Student: How does a small protein hold onto a site where oily side chains lie among charges, hydroxyls and exposed backbone groups? The target is a PIN domain-containing protein from Verrucomicrobiota, and its partner is a 94-residue minibinder.

Target: MLLSQLPPPDEHCLMTGIDTNILVRFFTRDDEAQAARAAEILTTHCSGDNPGFITNIVLVELVWVLSGHYRYARRDIAKAIETLIHAREIQFEYPDAVQYAHRIYANGLGDFSDALIGATSQLYGCGSTLTFDQQAARLSAFESA

Starting binder: QSPLSLDAEQAEVLRRISDEQYEKMKRDLRLFFPDDPEGFAEFIERLEAVRRGGADGEGTFDDAEHISQERLADAIYIVKYPLVVAAARERRRQ

Modelled complex:
Amino acid sequence: MLLSQLPPPDEHCLMTGIDTNILVRFFTRDDEAQAARAAEILTTHCSGDNPGFITNIVLVELVWVLSGHYRYARRDIAKAIETLIHAREIQFEYPDAVQYAHRIYANGLGDFSDALIGATSQLYGCGSTLTFDQQAARLSAFESA
Amino acid sequence: QSPLSLDAEQAEVLRRISDEQYEKMKRDLRLFFPDDPEGFAEFIERLEAVRRGGADGEGTFDDAEHISQERLADAIYIVKYPLVVAAARERRRQ
């Protein structure tokens, strides 16, 4: 209701959502044509005026695909996320939570998805997030169920 | 702006967070110093000084004796996020 009463943004300022497979092709380059197209999208189509928009869901899926299917090491996945964090053409759904989760993940202190879940829940005012995962419970955002 | 400092607003939020929130922050920070009790103690001493305020409570950490600059930058990031959360909660309550 409230958002429907705001003036629409200028058309040239609309963001473009980026699906996980665009990012997978960009980083892995396992399909030359799609990798070239993904690079064009992320470096030319997206801009500071019309950024590519990346949700938490896309980021979690990206990490899962790179680690599980492509067997990327934690260091290489952390570098991929860092590349996105520093890209001026990219806007995250929750940029501060992404930066926090990246630091946890890069230092081997937890899974990226757990860190991002806990951080995002804190922004919504949760006092804690319950988990059965012992590694996640090491982070102060979580409590053991 | 500096990865080795808290700005004035961040320092002020740090002074206002509850003891419970501060203890949670320290629990996460300890994870970043797994076999480095001397570095952890130095970082906490400096963080405590910022939280207490005054001239000694400036938000710079770049002259730390027992902490590498890379580890210091990571630890500062771990401090900053709970401050973002605390500020967001204050805005919602108003």
């Amino acid at each position: 209701m409230l958002l429907s009463q705001l003036p629409p943004p200028d058309e040239h300022c609309l963001m473009t959502g980026i699906d996980t497979n665009i990012l997978v092709r960009f980083f892995t380059r396992d399909d030359e044509a799609q990798a070239a197209r993904a690079a064009e999208i992320l470096t030319t189509h997206c801009s500071g005026d019309n950024p590519g928009f990346i949700t938490n869901i896309v980021l979690v899926e990206l990490v899962w695909v790179l680690s599980g299917h492509y067997r990327y090491a934690r260091r290489d996945i952390a570098k991929a996320i860092e590349t996105l964090i520093h890209a001026r053409e990219i806007q995250f759904e929750y940029p501060d939570a992404v930066q926090y989760a990246h630091r946890i993940y890069a230092n081997g202190l937890g899974d990226f998805s757990d860190a991002l879940i806990g951080a995002t829940s804190q922004l919504y005012g949760c006092g804690s997030t319950l988990t059965f995962d012992q590694q996640a419970a090491r982070l102060s955002a979580f409590e053991s169920a | 702006q500096s990865p080795l400092s808290l700005d004035a607003e961040q320092a002020e939020v740090l002074r206002r967070i509850s003891d419970e929130q501060y203890e949670k922050m320290k629990r996460d920070l300890r994870l970043f110093f797994p076999d480095d009790p001397e570095g952890f103690a130095e970082f906490i001493e400096r963080l405590e000084a910022v939280r207490r305020g005054g001239a000694d409570g400036e938000g710079t950490f770049d002259d730390a004796e027992h902490i590498s600059q890379e580890r210091l930058a990571d630890a500062i990031y771990i401090v900053k996020y709970p401050l973002v959360v605390a500020a967001a909660r204050e805005r919602r309550r108003q």

Tutor: It has to cover the oily parts while giving buried polar groups partners in place of water. All structures and binding changes here come from computation, not measurement. Replacements are always in the binder, and residues numbered 96 or higher are the target's.

Student: What does F32->K + Y81->H do? F32, in binder helix 2, rests against I104, N107 and L109. Y81, in helix 4, touches D96, A97, Y100, A119 and L123, and hydrogen-bonds to the A119 backbone.

Tutor: Predicted affinity falls sharply, and no reliable bound arrangement emerges. Both replacements reduce hydrophobic surface, which may be why.

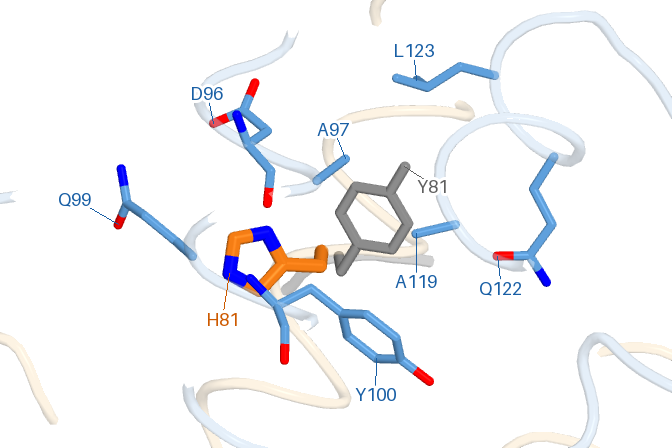
Y81->H laid onto the starting pose near Y100, A119 and L123, with the old side chain gray, the new one orange and target residues blue. Only one of the repeated predictions is pictured each time, with dashes for its possible hydrogen bonds; the text counts only contacts that most of the models share.

Student: And D28->N + Y81->H? D28, in helix 2, hydrogen-bonds to both the side chain and backbone of S140.

Tutor: This ranks far worse than the start, with the binder's placement uncertain. The shared histidine is a suspect, but neither variant isolates it.

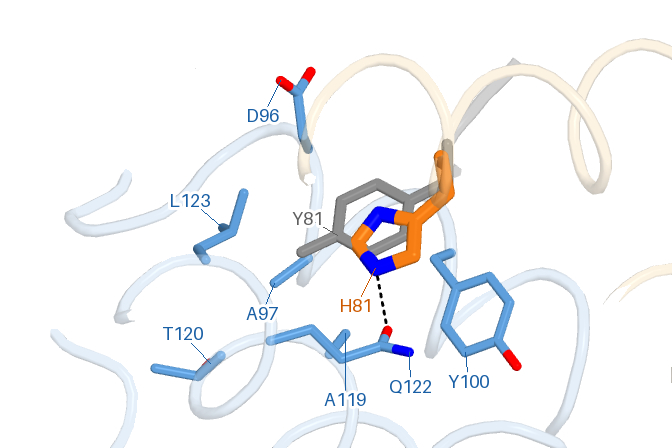
Y81->H beside target D96, Y100, A119 and L123.

Student: What about Y81->L + V85->S, where V85 leans on Q122?

Tutor: It underperforms in silico. L81 keeps most of tyrosine's neighbors but loses A97 and the bond to A119, while S85 touches Q122 and L123. New contacts elsewhere, including a bond from D28 to Y100, apparently do not compensate.

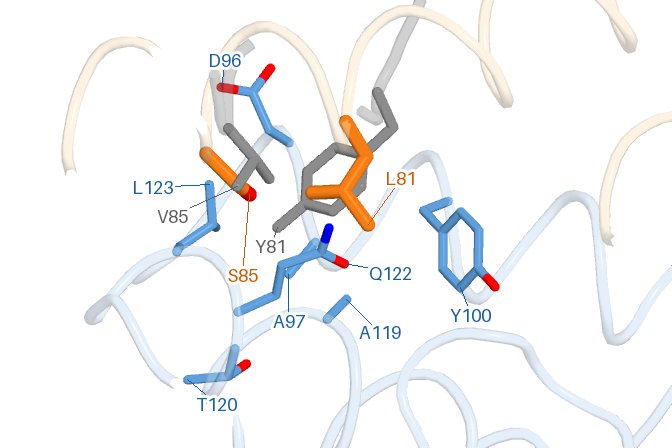
Y81->L + V85->S with target Y100, A119, Q122 and L123.

Student: K24 touches S140 and bonds to the G127 backbone. How does K24->R + F32->V fare, changing that lysine and the ring beside I104?

Tutor: It is predicted to be very damaging, and no dependable complex is found. Arginine keeps the charge, so I suspect that valine is too small to cover I104 and L109, though either replacement could be responsible.

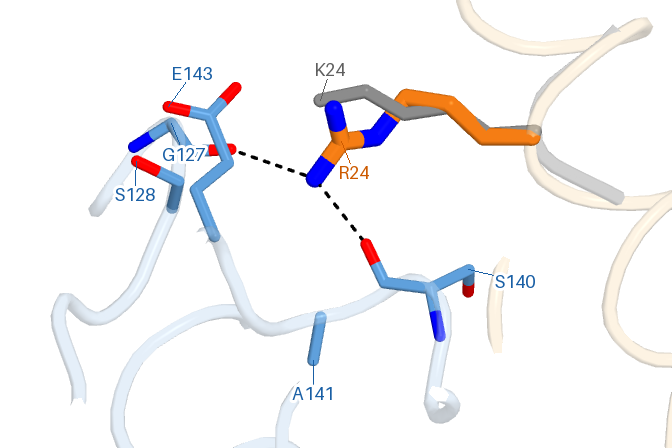
K24->R near target G127 and S140.

Student: K24->N + Y81->V changes the residues bonded to the backbones of G127 and A119. What follows?

Tutor: A large fall in predicted affinity, with no trustworthy geometry to inspect. Both side chains become shorter and may not reach their former partners.

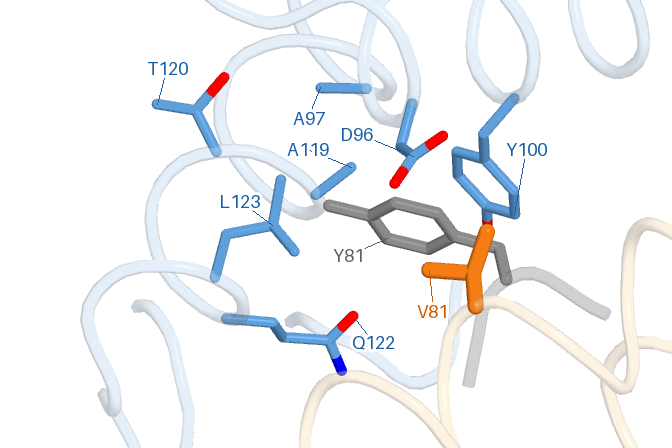
Y81->V among target D96, Y100, A119 and L123.

Student: And D28->S + Y81->M, at the S140 and A119 contacts?

Tutor: That also ranks far worse, and its docking is unresolved. Serine lacks aspartate's charge and reach, and methionine lacks tyrosine's ring and hydroxyl, so both contacts plausibly suffer.

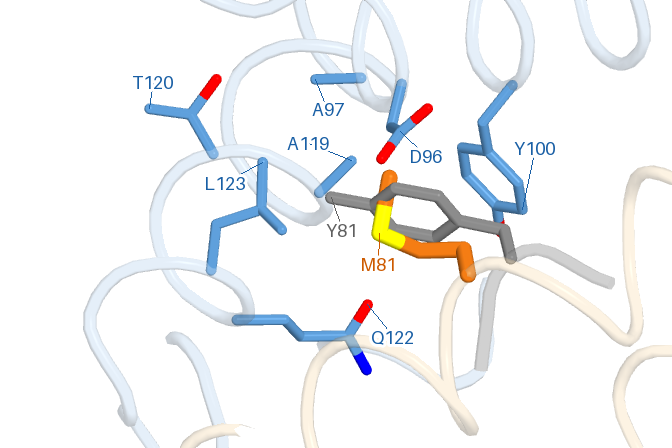
Y81->M facing target Y100, A119 and L123.

Student: L31 lies against L109. What happens with L31->I + Y81->F?

Tutor: The pair is predicted to be harmful. I31 still meets L109 and F81 keeps most of the ring's contacts, but A97 and the A119 bond are lost, and K24 leaves S140. This suggests that tyrosine's hydroxyl matters, although isoleucine may contribute.

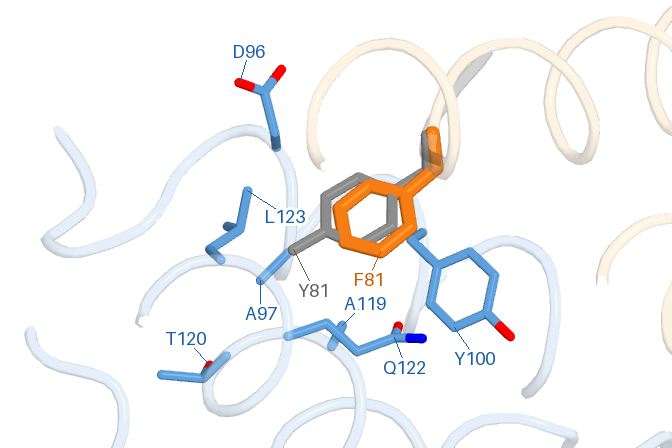
Y81->F with target A97, Y100 and A119.

Student: How about D28->K + R92->K? Besides D28's bonds to S140, it involves R92's bond to the L123 backbone.

Tutor: Predicted affinity drops steeply, leaving no convincing binding mode. Lysine cannot accept hydrogen bonds as aspartate does, which could disrupt the attachment at S140.

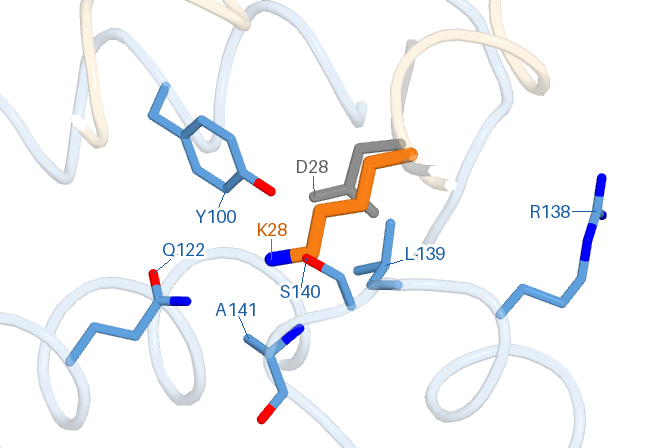
D28->K laid onto the starting pose near target Y100, R138 and S140.

Student: In G54->E + Y77->Q, G54 is a loop residue with no steady target contact. Y77, in helix 4, touches Q99 and R103 and bonds to Q99. What is the result?

Tutor: It outperforms the start in silico and becomes the working design. Q77 touches only R103, E54 makes no lasting contact, and K24 loses its bond to G127. The contacts do not explain the gain, and neither replacement can take sole credit.

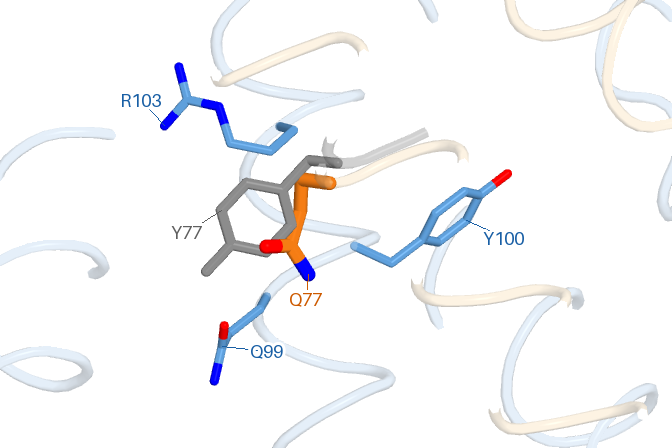
Y77->Q beside target Q99, Y100 and R103.

Student: From that working design, what does D28->E + Q77->F do at the S140 and R103 contacts?

Tutor: It ranks far worse. E28 keeps the S140 bonds and adds one to Y100, and F77 touches Q99, Y100 and R103. However, R27 leaves S140, V84 leaves D96, and D74 loses its bond to N107. Larger side chains may gain local contacts while displacing the rest of the interface.

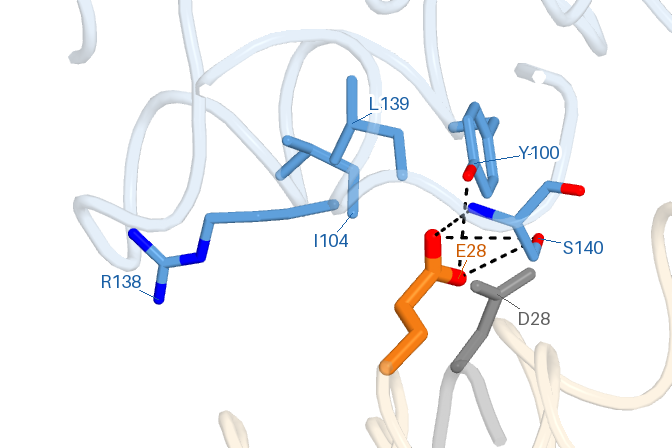
D28->E near target Y100 and S140.

Student: And K24->E + R91->A? K24 now just rests on S140, and R91, in helix 4, grazes the target's Q5.

Tutor: This is predicted to be tolerated, ranking about level, so the working design stays. E24 only brushes S140, and A91 has no steady partner. Neither positive charge appears essential here.

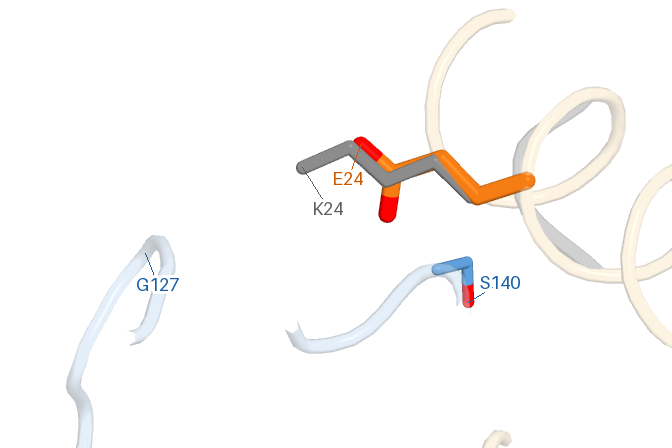
K24->E with target G127 and S140.

Student: What about Y81->W + V85->L? Y81 currently touches D96, A97, Y100 and A119, still bonding to A119, and V85 meets Q122.

Tutor: Predicted affinity falls. Both new residues reach L123, and W81 bonds to Q122 instead of the A119 backbone. Extra bulk seems a poor substitute for tyrosine's particular geometry.

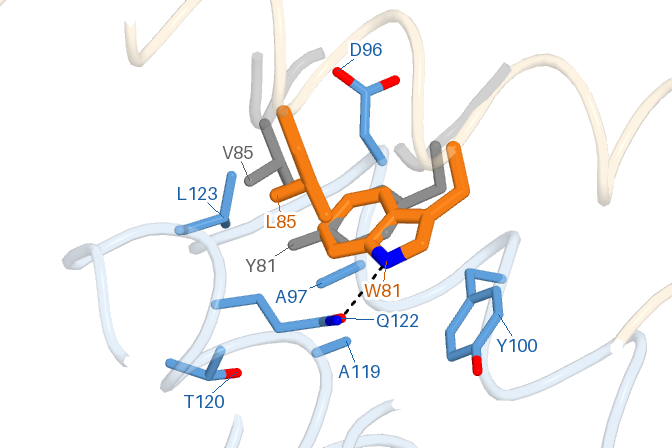
Y81->W + V85->L among target Y100, A119, Q122 and L123.

Student: Suppose the second replacement is at the leucine beside L109, giving L31->I + Y81->W?

Tutor: That underperforms the working design by a wide margin in silico. W81 makes the same contacts as before and I31 keeps L109. R92 gains Y124, but K24 and D28 lose their packing against S140. Both variants containing I31 loosen contact there, so its branching might shift helix 2.

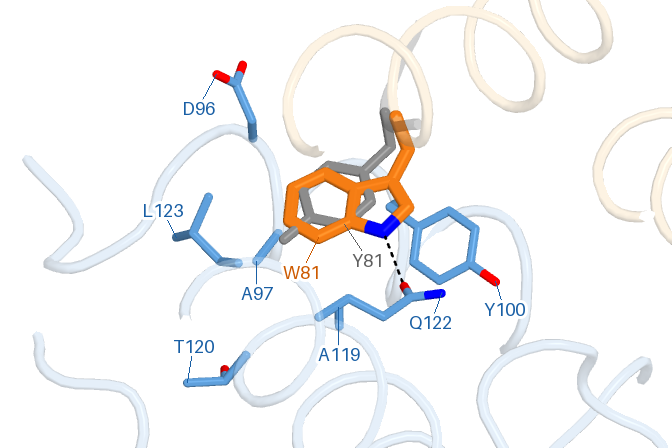
Y81->W near target Y100, Q122 and L123.

Student: How does D28->H + R91->S fare, replacing the S140 partner and the arginine near target Q5?

Tutor: It is predicted to be strongly harmful. H28 touches Y100 and S140 without hydrogen bonds, and S91 has no steady contact. R27 also leaves S140, and F32 leaves R103. Since losing R91 is tolerated in another pairing, histidine is the likelier cause.

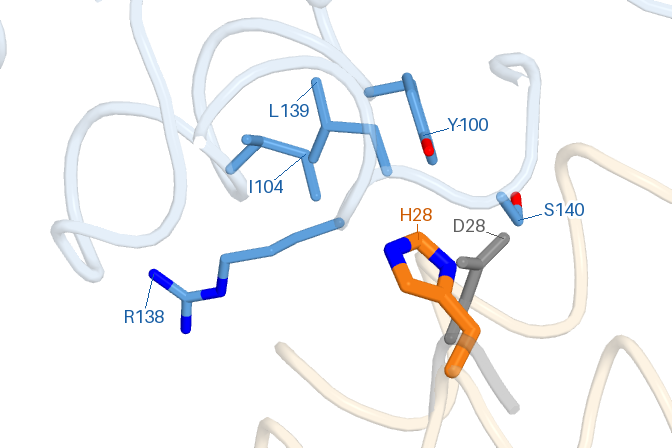
D28->H beside target Y100 and S140.

Student: P82->F + R89->Q lies in helix 4. P82 has no steady target contact, and R89 only skims G125. What happens?

Tutor: Predicted affinity rises greatly, and this becomes the working design. F82 lightly brushes Y100, Q122 and S140, while Q89 bonds to the C126 backbone. K24 regains its G127 bond and its backbone bonds to S140, and D28 bonds to Y100, though Y81 loses A97. Removing a helical proline may let the binder seat better, but the new glutamine bond could matter too.

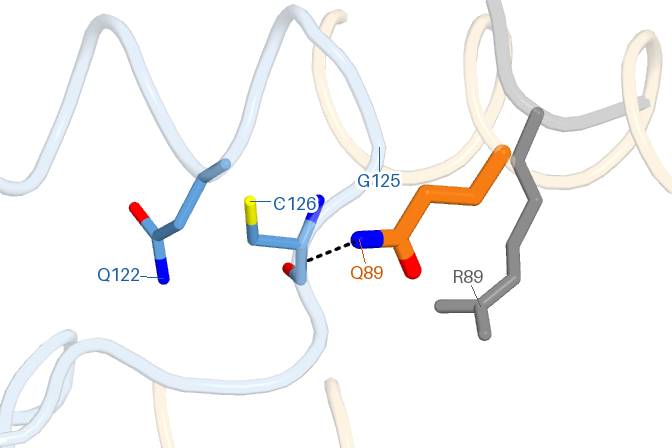
R89->Q with target Q122, G125 and C126.

Student: And D28->M + R91->I? D28 now bonds to both Y100 and S140, while R91 has no regular partner.

Tutor: The variant ranks far worse and cannot be placed reliably on the target. Methionine probably cannot sustain aspartate's polar network.

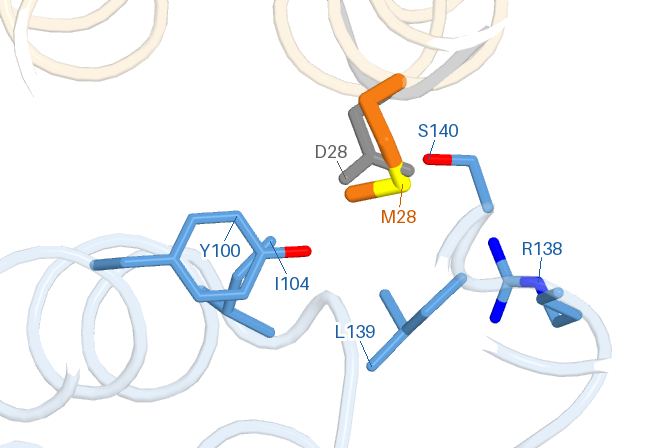
D28->M near target Y100, L139 and S140.

Student: Which design is best overall?

Tutor: The one carrying G54->E + Y77->Q + P82->F + R89->Q. It ranks far better than the start, and its interface is modelled with confidence.

Final binder: QSPLSLDAEQAEVLRRISDEQYEKMKRDLRLFFPDDPEGFAEFIERLEAVRRGEADGEGTFDDAEHISQERLADAIQIVKYFLVVAAAQERRRQ

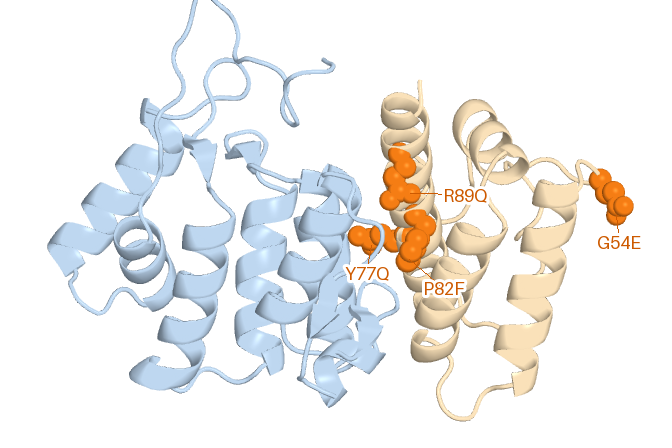
The final complex, with the target pale blue, the binder pale orange and side chains that differ from the start as orange spheres.

Student: So what does this target want from a binder?

Tutor: The predictions favor a short carboxylate at binder position 28, bonding to S140 and Y100, and tyrosine at 81, with its ring against Y100 and L123 and its hydroxyl able to reach the A119 backbone. Every variant replacing either ranks worse, although replacements always come in pairs, so individual roles remain inferences.

Around them, the favored design keeps hydrophobic L31 and F32 over the L109 patch, I78 on Y100, V85 on Q122 and L123, and acidic D74 in a salt bridge with R103. The predictions also favor E54 together with Q77, and especially F82 together with Q89, whose amide meets the target backbone. Positions 24 and 91 look more permissive. The predictions argue against lengthening, neutralizing or reversing the charge of D28, exchanging Y81 even for another aromatic residue, and, less certainly, giving up the ring at 32 or putting isoleucine at 31.